# Nanobody replacements at the surface of a bacterial CBS domain-containing protein

The nanobody covered a surface of a bacterial CBS domain-containing protein made up of an exposed loop, charged helical residues and a small patch of strand. All structures and binding outcomes described here came from computation, not experiment.

Target: MDVQEIMTPNPYCLNITDTIQHAAQEMKQHNIGVLPVCAGDTLAGIITDRDIVLGCVASGSLPGQCLVKEYMTANPFNVSPQTNIEEALQVMSREQIRRLCVIQNGHVVGMLSLGDLVQHLPNDSRISQALAQISEPVRGQLPVGVA

Starting nanobody: QVQLQESGGGLVQAGGSLTLSCAVSGLTSSIGLMGWFRQAPGKEREFVAAILWDVPVTYYTDSVKGRFTISRDNAKNTVFLQMNSLKPEDTAVYYCAAIRKGYIKYDYLESDYNYWGQGTQVTVSS

Folding the sequences together gives this model.
Amino acid sequence: MDVQEIMTPNPYCLNITDTIQHAAQEMKQHNIGVLPVCAGDTLAGIITDRDIVLGCVASGSLPGQCLVKEYMTANPFNVSPQTNIEEALQVMSREQIRRLCVIQNGHVVGMLSLGDLVQHLPNDSRISQALAQISEPVRGQLPVGVA
Amino acid sequence: QVQLQESGGGLVQAGGSLTLSCAVSGLTSSIGLMGWFRQAPGKEREFVAAILWDVPVTYYTDSVKGRFTISRDNAKNTVFLQMNSLKPEDTAVYYCAAIRKGYIKYDYLESDYNYWGQGTQVTVSS
């Protein structure tokens, strides 16, 4: 089973110069906690509601004045639409992430979540082990941009 | 496993222009972000500009916005800092630096950079 069979296709993509306020509005409108961020047609990063809270809001900055590029995670790990879903789980486990961008010919064609994988994988110890590893504390925190 | 070498420093009059280069060698596929820092005499090293390795998303400290441009030549593994409208306050040793690929947030803190060049002197005379 390939990633393209279970992914969220054609996600809304933010631009690197969009405000955090706009990102939050899109998350609210689409009831989602994660969005890809693009420079033109090219994937530049990924931003989560947690990034918005911990980066912009916690610093006391105004969401209408904060740019997504300053709070996103740049160079996010990605997979192809033809990637096997077990391989995608291994990527999430190894890199301790719950989301993958799906890229074809340099373009974002989908988003894949850990939840998507769990719903379509056999219920066995590999899922439990991957989930435990993804949930382990990461050594050091990702850097937070200047507000 | 990554080596950075700056070049292009020198003496220039105020209002002039200068282009710094950073040649990148070694395991370049491991690089996620390139940056420029500078250290004026008697001051702490400070962030100047950064660019993502795989896509041309750029960041600048406020004092150089509109005057400096960071860019990258993908074919030559070289990062450039074009410095226009130079001021005496821009006088410093300029360092090229890099962050490994992985979880990258935009970052002005020098402690988060994994690799450093040896620096090149820029002197702006009034």

Residues are numbered sequentially along each chain, not by an antibody scheme. Initially, the binder's CDR2 lay against target Ile16, Thr42, Ala44, Lys69, Glu70 and Ala74. CDR3 followed the target loop around Thr73 to Phe77 and reached target Asp51, while CDR1 touched target Asn75.

Each variant was made from and compared with the template, the best design up to that point. Replacements always refer to the binder.

## Ile104Ser + Asp107Val

Ile104Ser + Asp107Val was predicted to be very harmful, and no reliable pose emerged. In CDR3, Ile104 had packed against target Ala74 and Asn75 and hydrogen-bonded backbone to backbone with Ala74, whereas Asp107 had no stable contact. Serine's smaller nonpolar surface was a plausible cause, but the replacements were not separated.

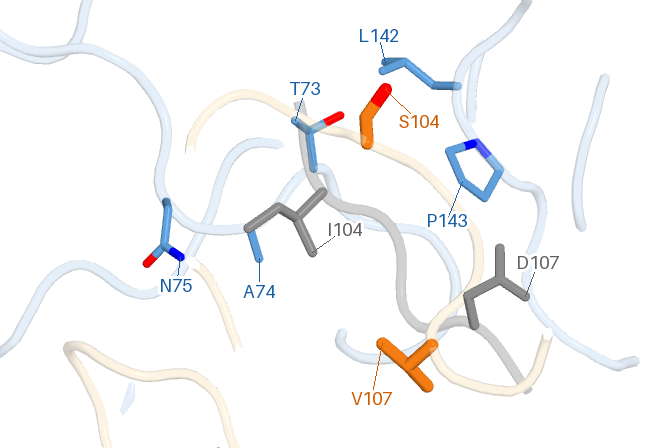
Ile104Ser + Asp107Val overlaid on the template's pose near target Ala74 and Asn75, with old side chains gray, new ones orange and target residues blue. These views use one predicted model apiece and draw its polar contacts as dashes; only those that persist from model to model count as bonds in the text.

## Tyr103Met

Predicted affinity rose with Tyr103Met, which became the template. The CDR3 tyrosine had rested on target Thr73, Phe77, Ile97 and Leu142. Methionine kept Thr73 and Phe77 and reached Val144, although binder Ile104 lost its packing on target Asn75. A flexible nonpolar chain may have fitted this largely hydrophobic patch better than a rigid ring.

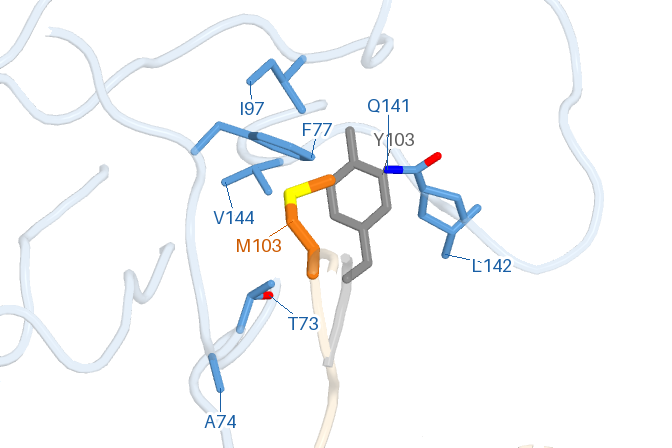
Tyr103Met with target Thr73, Phe77, Ile97, Leu142 and Val144.

## Gly32Tyr + Thr58His + Tyr106Ile

With Gly32Tyr + Thr58His + Tyr106Ile, predicted affinity fell sharply and the binder could not be placed confidently. The backbones of Gly32 (CDR1) and Thr58 (CDR2) had hydrogen-bonded to target Asn75 and Lys69, respectively, while Tyr106 (CDR3) only grazed the target. A ring in place of glycine may have crowded the target loop, although any of the replacements could have contributed.

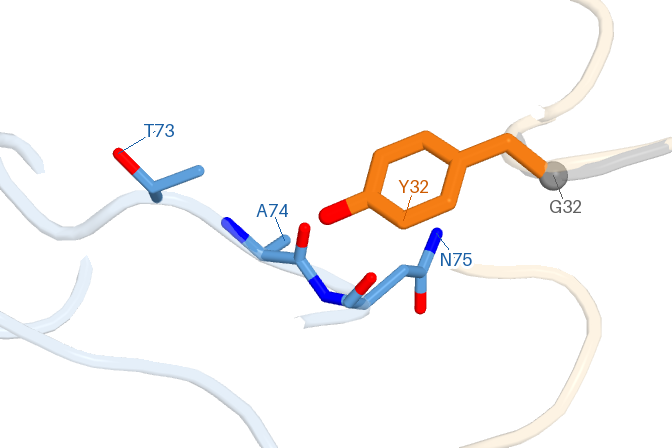
Gly32Tyr overlaid on the template's pose beside target Thr73, Ala74 and Asn75.

## Lys101Pro + Gly102Asn

Lys101Pro + Gly102Asn was predicted to be harmless but no improvement, and was not kept. CDR3 position 101 stayed free of stable contacts. Gly102 had only brushed target Ala74 and Asn75, whereas Asn102 packed on target Phe77, and binder Met103 gained backbone hydrogen bonds with Ala74 and Asn75. The contacts did not explain the lack of benefit.

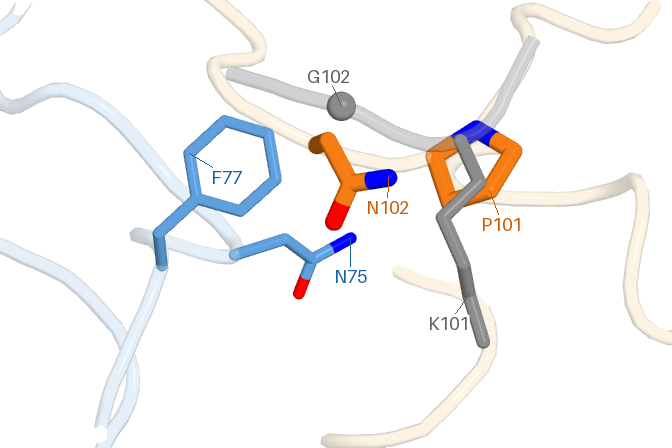
Lys101Pro + Gly102Asn with target Asn75 and Phe77.

## Leu52Thr + Lys105Leu

Leu52Thr + Lys105Leu caused a steep fall in predicted affinity, leaving no credible pose. Leu52 in CDR2 had packed on target Ala74. Lys105 in CDR3 had formed a salt bridge with target Asp51, hydrogen-bonded to the Tyr71 backbone and lain against Thr73. Leucine can supply neither polar interaction, and threonine has less nonpolar reach, so both changes may have mattered.

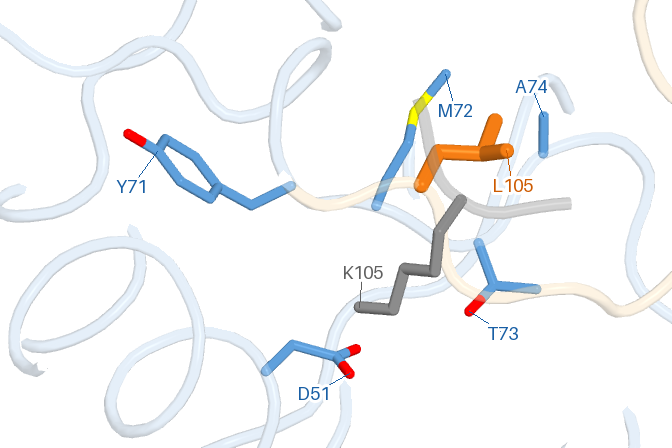
Lys105Leu with target Asp51, Tyr71 and Thr73.

## Lys101Pro + Tyr108Arg + Asp112Glu

Lys101Pro + Tyr108Arg + Asp112Glu was predicted to be helpful, and all three entered the template. None of these CDR3 positions had made a stable contact, and only Arg108 acquired one, a salt bridge with target Glu70. Pairing a long cationic side chain with this acid was the likeliest source of the gain, though it was not tested alone.

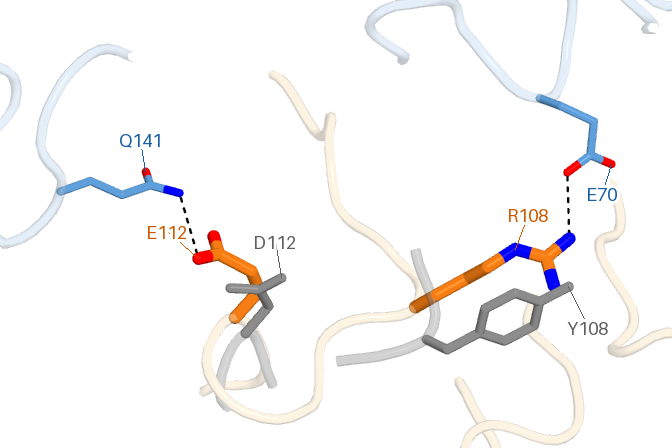
Tyr108Arg + Asp112Glu with target Glu70 and Gln141.

## Leu52Val + Ile104Met + Tyr106Met

Predicted affinity dropped heavily for Leu52Val + Ile104Met + Tyr106Met, whose placement was uncertain. Leu52 and Ile104 had both contacted target Ala74, while Tyr106 skimmed target Gln141. Since all the new side chains were nonpolar, shape around Ala74 may have mattered as well as hydrophobicity.

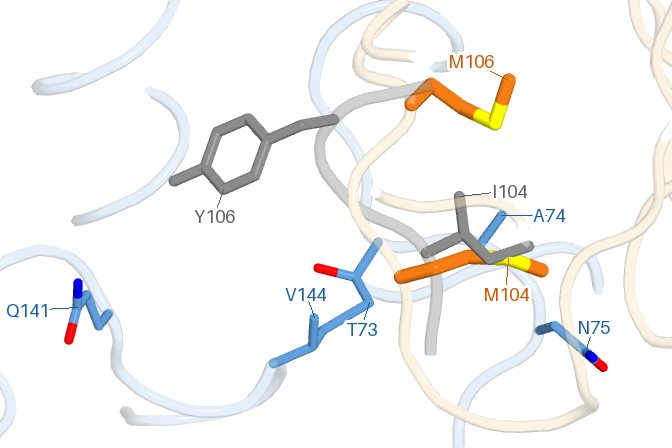
Ile104Met + Tyr106Met with target Ala74, Asn75 and Gln141.

## Lys105Tyr + Tyr106Met + Glu112Tyr

Lys105Tyr + Tyr106Met + Glu112Tyr was predicted to be strongly harmful. The pose shifted, and Tyr105 retained none of the lysine's contacts with target Asp51, Tyr71 and Thr73. Met106 and Tyr112 merely grazed target Glu70 and Gly140, respectively. As with Lys105Leu, losing the charge was a likely contributor.

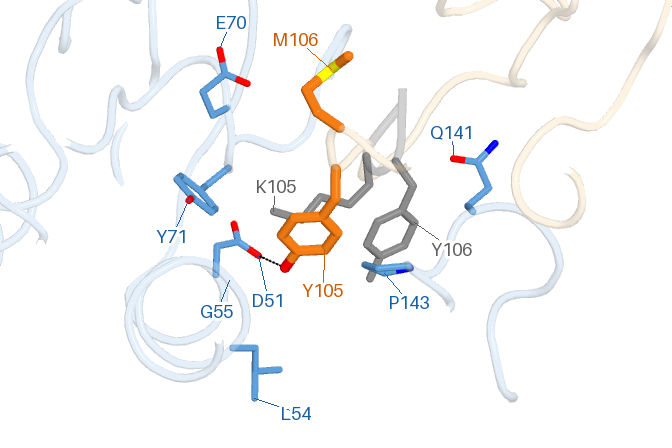
Lys105Tyr + Tyr106Met with target Asp51, Glu70, Tyr71 and Gln141.

## Thr58Arg + Tyr59Thr + Gly102Asn

For Thr58Arg + Tyr59Thr + Gly102Asn, predicted affinity fell markedly. Arg58 preserved the backbone hydrogen bond to target Lys69, and Asn102 again met target Phe77. In CDR2, however, Tyr59 had packed on target Lys69 and Glu70 and hydrogen-bonded to the Lys69 backbone, and Thr59 did neither. Threonine was probably too short, although arginine near a target lysine may also have been unfavorable.

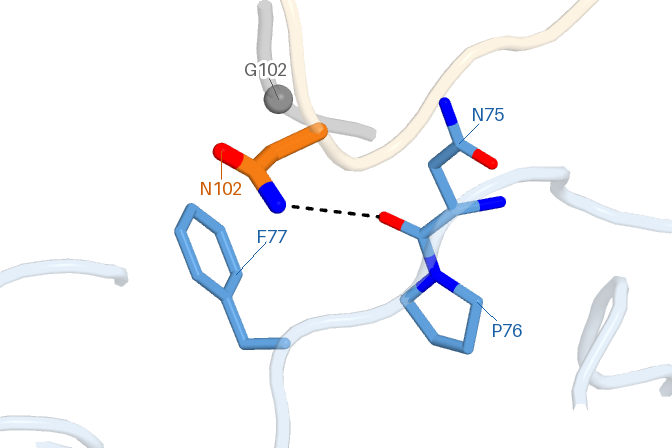
Gly102Asn with target Asn75, Pro76 and Phe77.

## Gly102Asn + Asp107Pro

Gly102Asn + Asp107Pro raised predicted affinity and became the template. Asn102 packed on target Phe77 and this time also hydrogen-bonded to the target Asn75 backbone. Binder Met103 gained backbone hydrogen bonds with target Ala74 and Asn75 and packing on Pro76, while losing a contact with Ile97. Pro107, like the aspartate, had no stable contact but may have stiffened CDR3. Earlier Asn102 variants had brought no gain, so asparagine alone could not be credited.

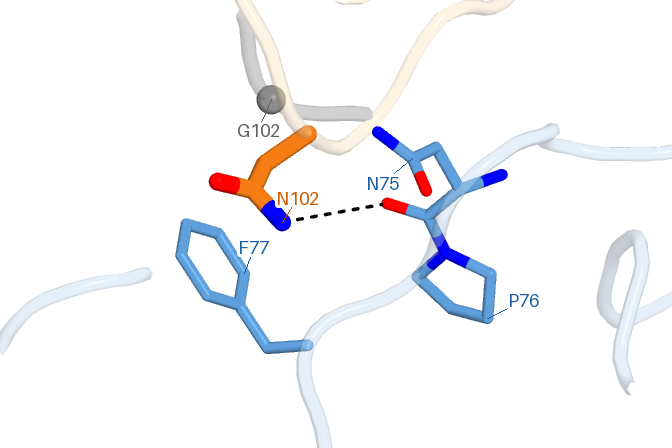
Gly102Asn beside target Asn75, Pro76 and Phe77.

## Tyr59Met + Asn102Asp

Tyr59Met + Asn102Asp was predicted to be severely harmful. Met59 only brushed target Glu70, giving up the tyrosine's packing and its hydrogen bond to target Lys69. Asp102 stayed on target Phe77 but lost the bond to the Asn75 backbone. Both replacements removed a side-chain hydrogen-bond donor, which may explain the loss.

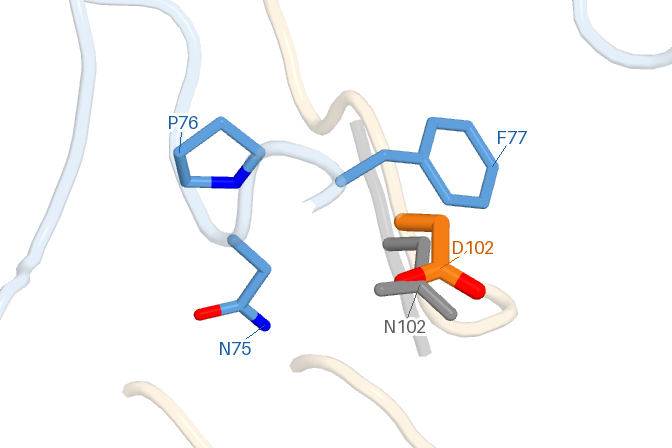
Asn102Asp with target Asn75, Pro76 and Phe77.

## Ile104Thr

Ile104Thr lowered predicted affinity. Threonine kept the backbone bond and packing with target Ala74, but exchanged packing on Asn75 for a hydrogen bond. Binder Met103 also lost target Pro76, and binder Lys105 lost its bond to target Tyr71. Isoleucine's nonpolar bulk apparently helped seat its neighbors.

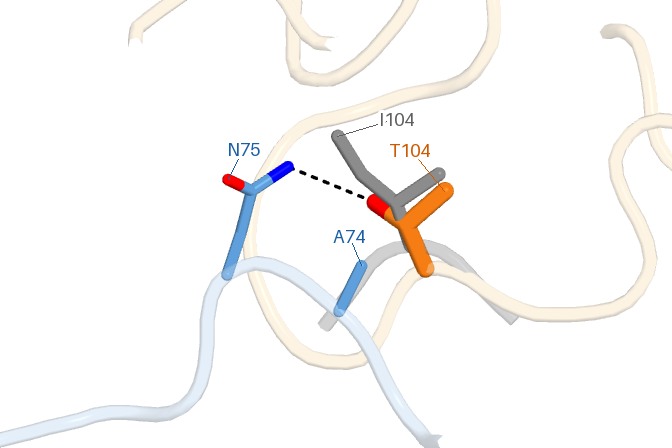
Ile104Thr with target Ala74 and Asn75.

## Gly32Ser + Val55Tyr + Tyr59Trp

A large fall in predicted affinity followed Gly32Ser + Val55Tyr + Tyr59Trp. Ser32, like the glycine, only grazed target Asn75. In CDR2, Val55 had covered target Thr42 and Ala44, whereas Tyr55 lay on Thr42 and Leu43. Trp59 kept the bond to target Lys69 but packed on Ala74 instead of Lys69 and Glu70, and binder Lys105 lost its packing on target Thr73. The larger rings may have disturbed the fit.

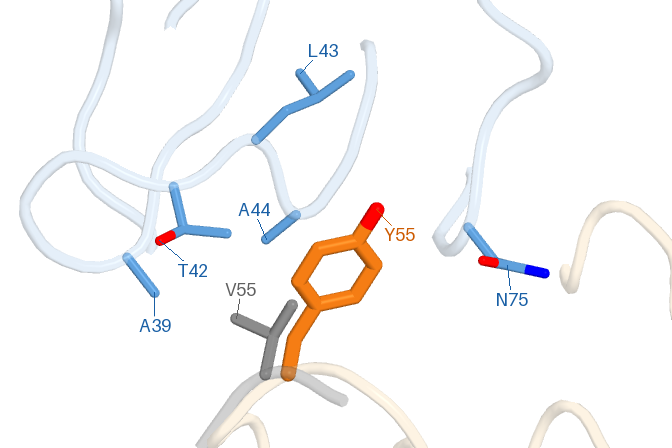
Val55Tyr with target Thr42, Leu43 and Ala44.

## Asp54Asn

Asp54Asn left predicted affinity essentially unchanged and was not kept. Neither side chain at this CDR2 position contacted the target stably, so its charge seemed unimportant. A new backbone hydrogen bond from binder Pro101 to target Asn75 brought no evident benefit.

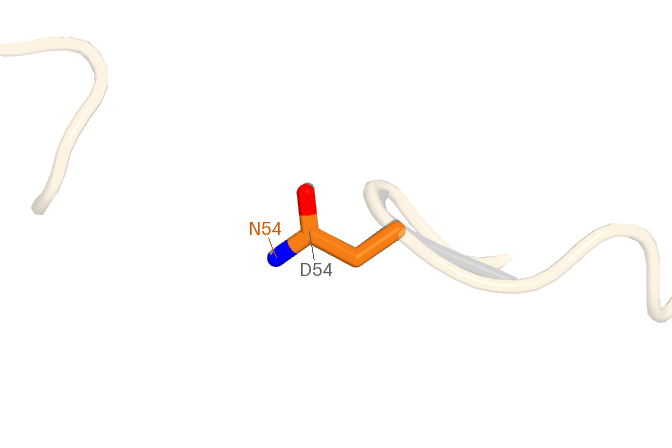
Asp54Asn, with no target residue close enough to be drawn.

## Met34Leu

Met34Leu was predicted to be harmless, with no gain, and the template stood. This conservative CDR1 replacement had no stable target contact before or after.

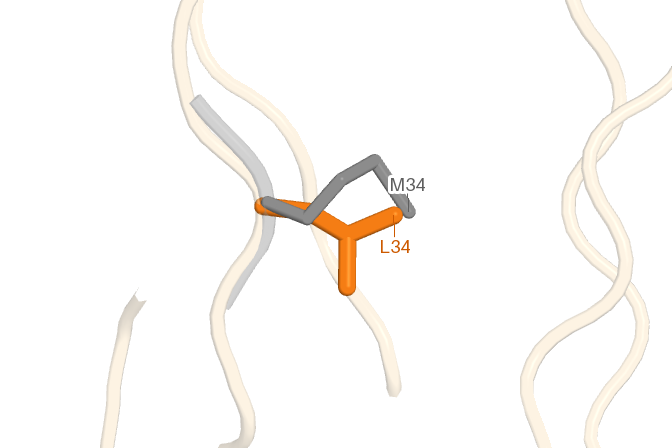
Met34Leu, with no target residue near enough to appear.

## Final design

The best design carried Lys101Pro + Gly102Asn + Tyr103Met + Asp107Pro + Tyr108Arg + Asp112Glu, all in CDR3. Its interface was confidently modelled, and its predicted affinity was far above that of the starting nanobody.

Final nanobody: QVQLQESGGGLVQAGGSLTLSCAVSGLTSSIGLMGWFRQAPGKEREFVAAILWDVPVTYYTDSVKGRFTISRDNAKNTVFLQMNSLKPEDTAVYYCAAIRPNMIKYPRLESEYNYWGQGTQVTVSS

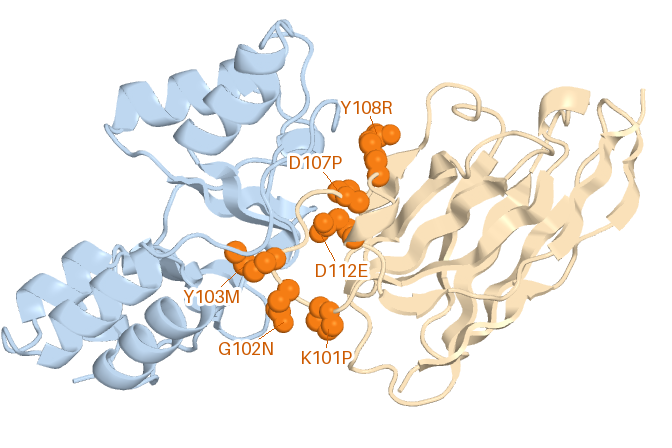
The final complex, with the target pale blue, the binder pale orange and side chains differing from the start as orange spheres.

## What the predictions favored

The predictions favored a CDR3 that hydrogen-bonded along the backbone of target Ala74 and Asn75. On the binder, they favored a neutral donor at 102 (asparagine, alongside Pro107), flexible nonpolar methionine at 103 against target Thr73, Pro76 and Phe77, and isoleucine at 104. Cationic Lys105 and Arg108 complemented target Asp51 and Glu70. In CDR2, the favored design kept aliphatic Leu52, Val55 and Val57, with Tyr59 against target Lys69 and Glu70.

The predictions argued against polar threonine at binder position 104. Less directly, because several replacements came together, they also disfavored neutralizing Lys105, replacing Tyr59, shortening Leu52, placing an acid at 102 or adding rings at 32 and 55.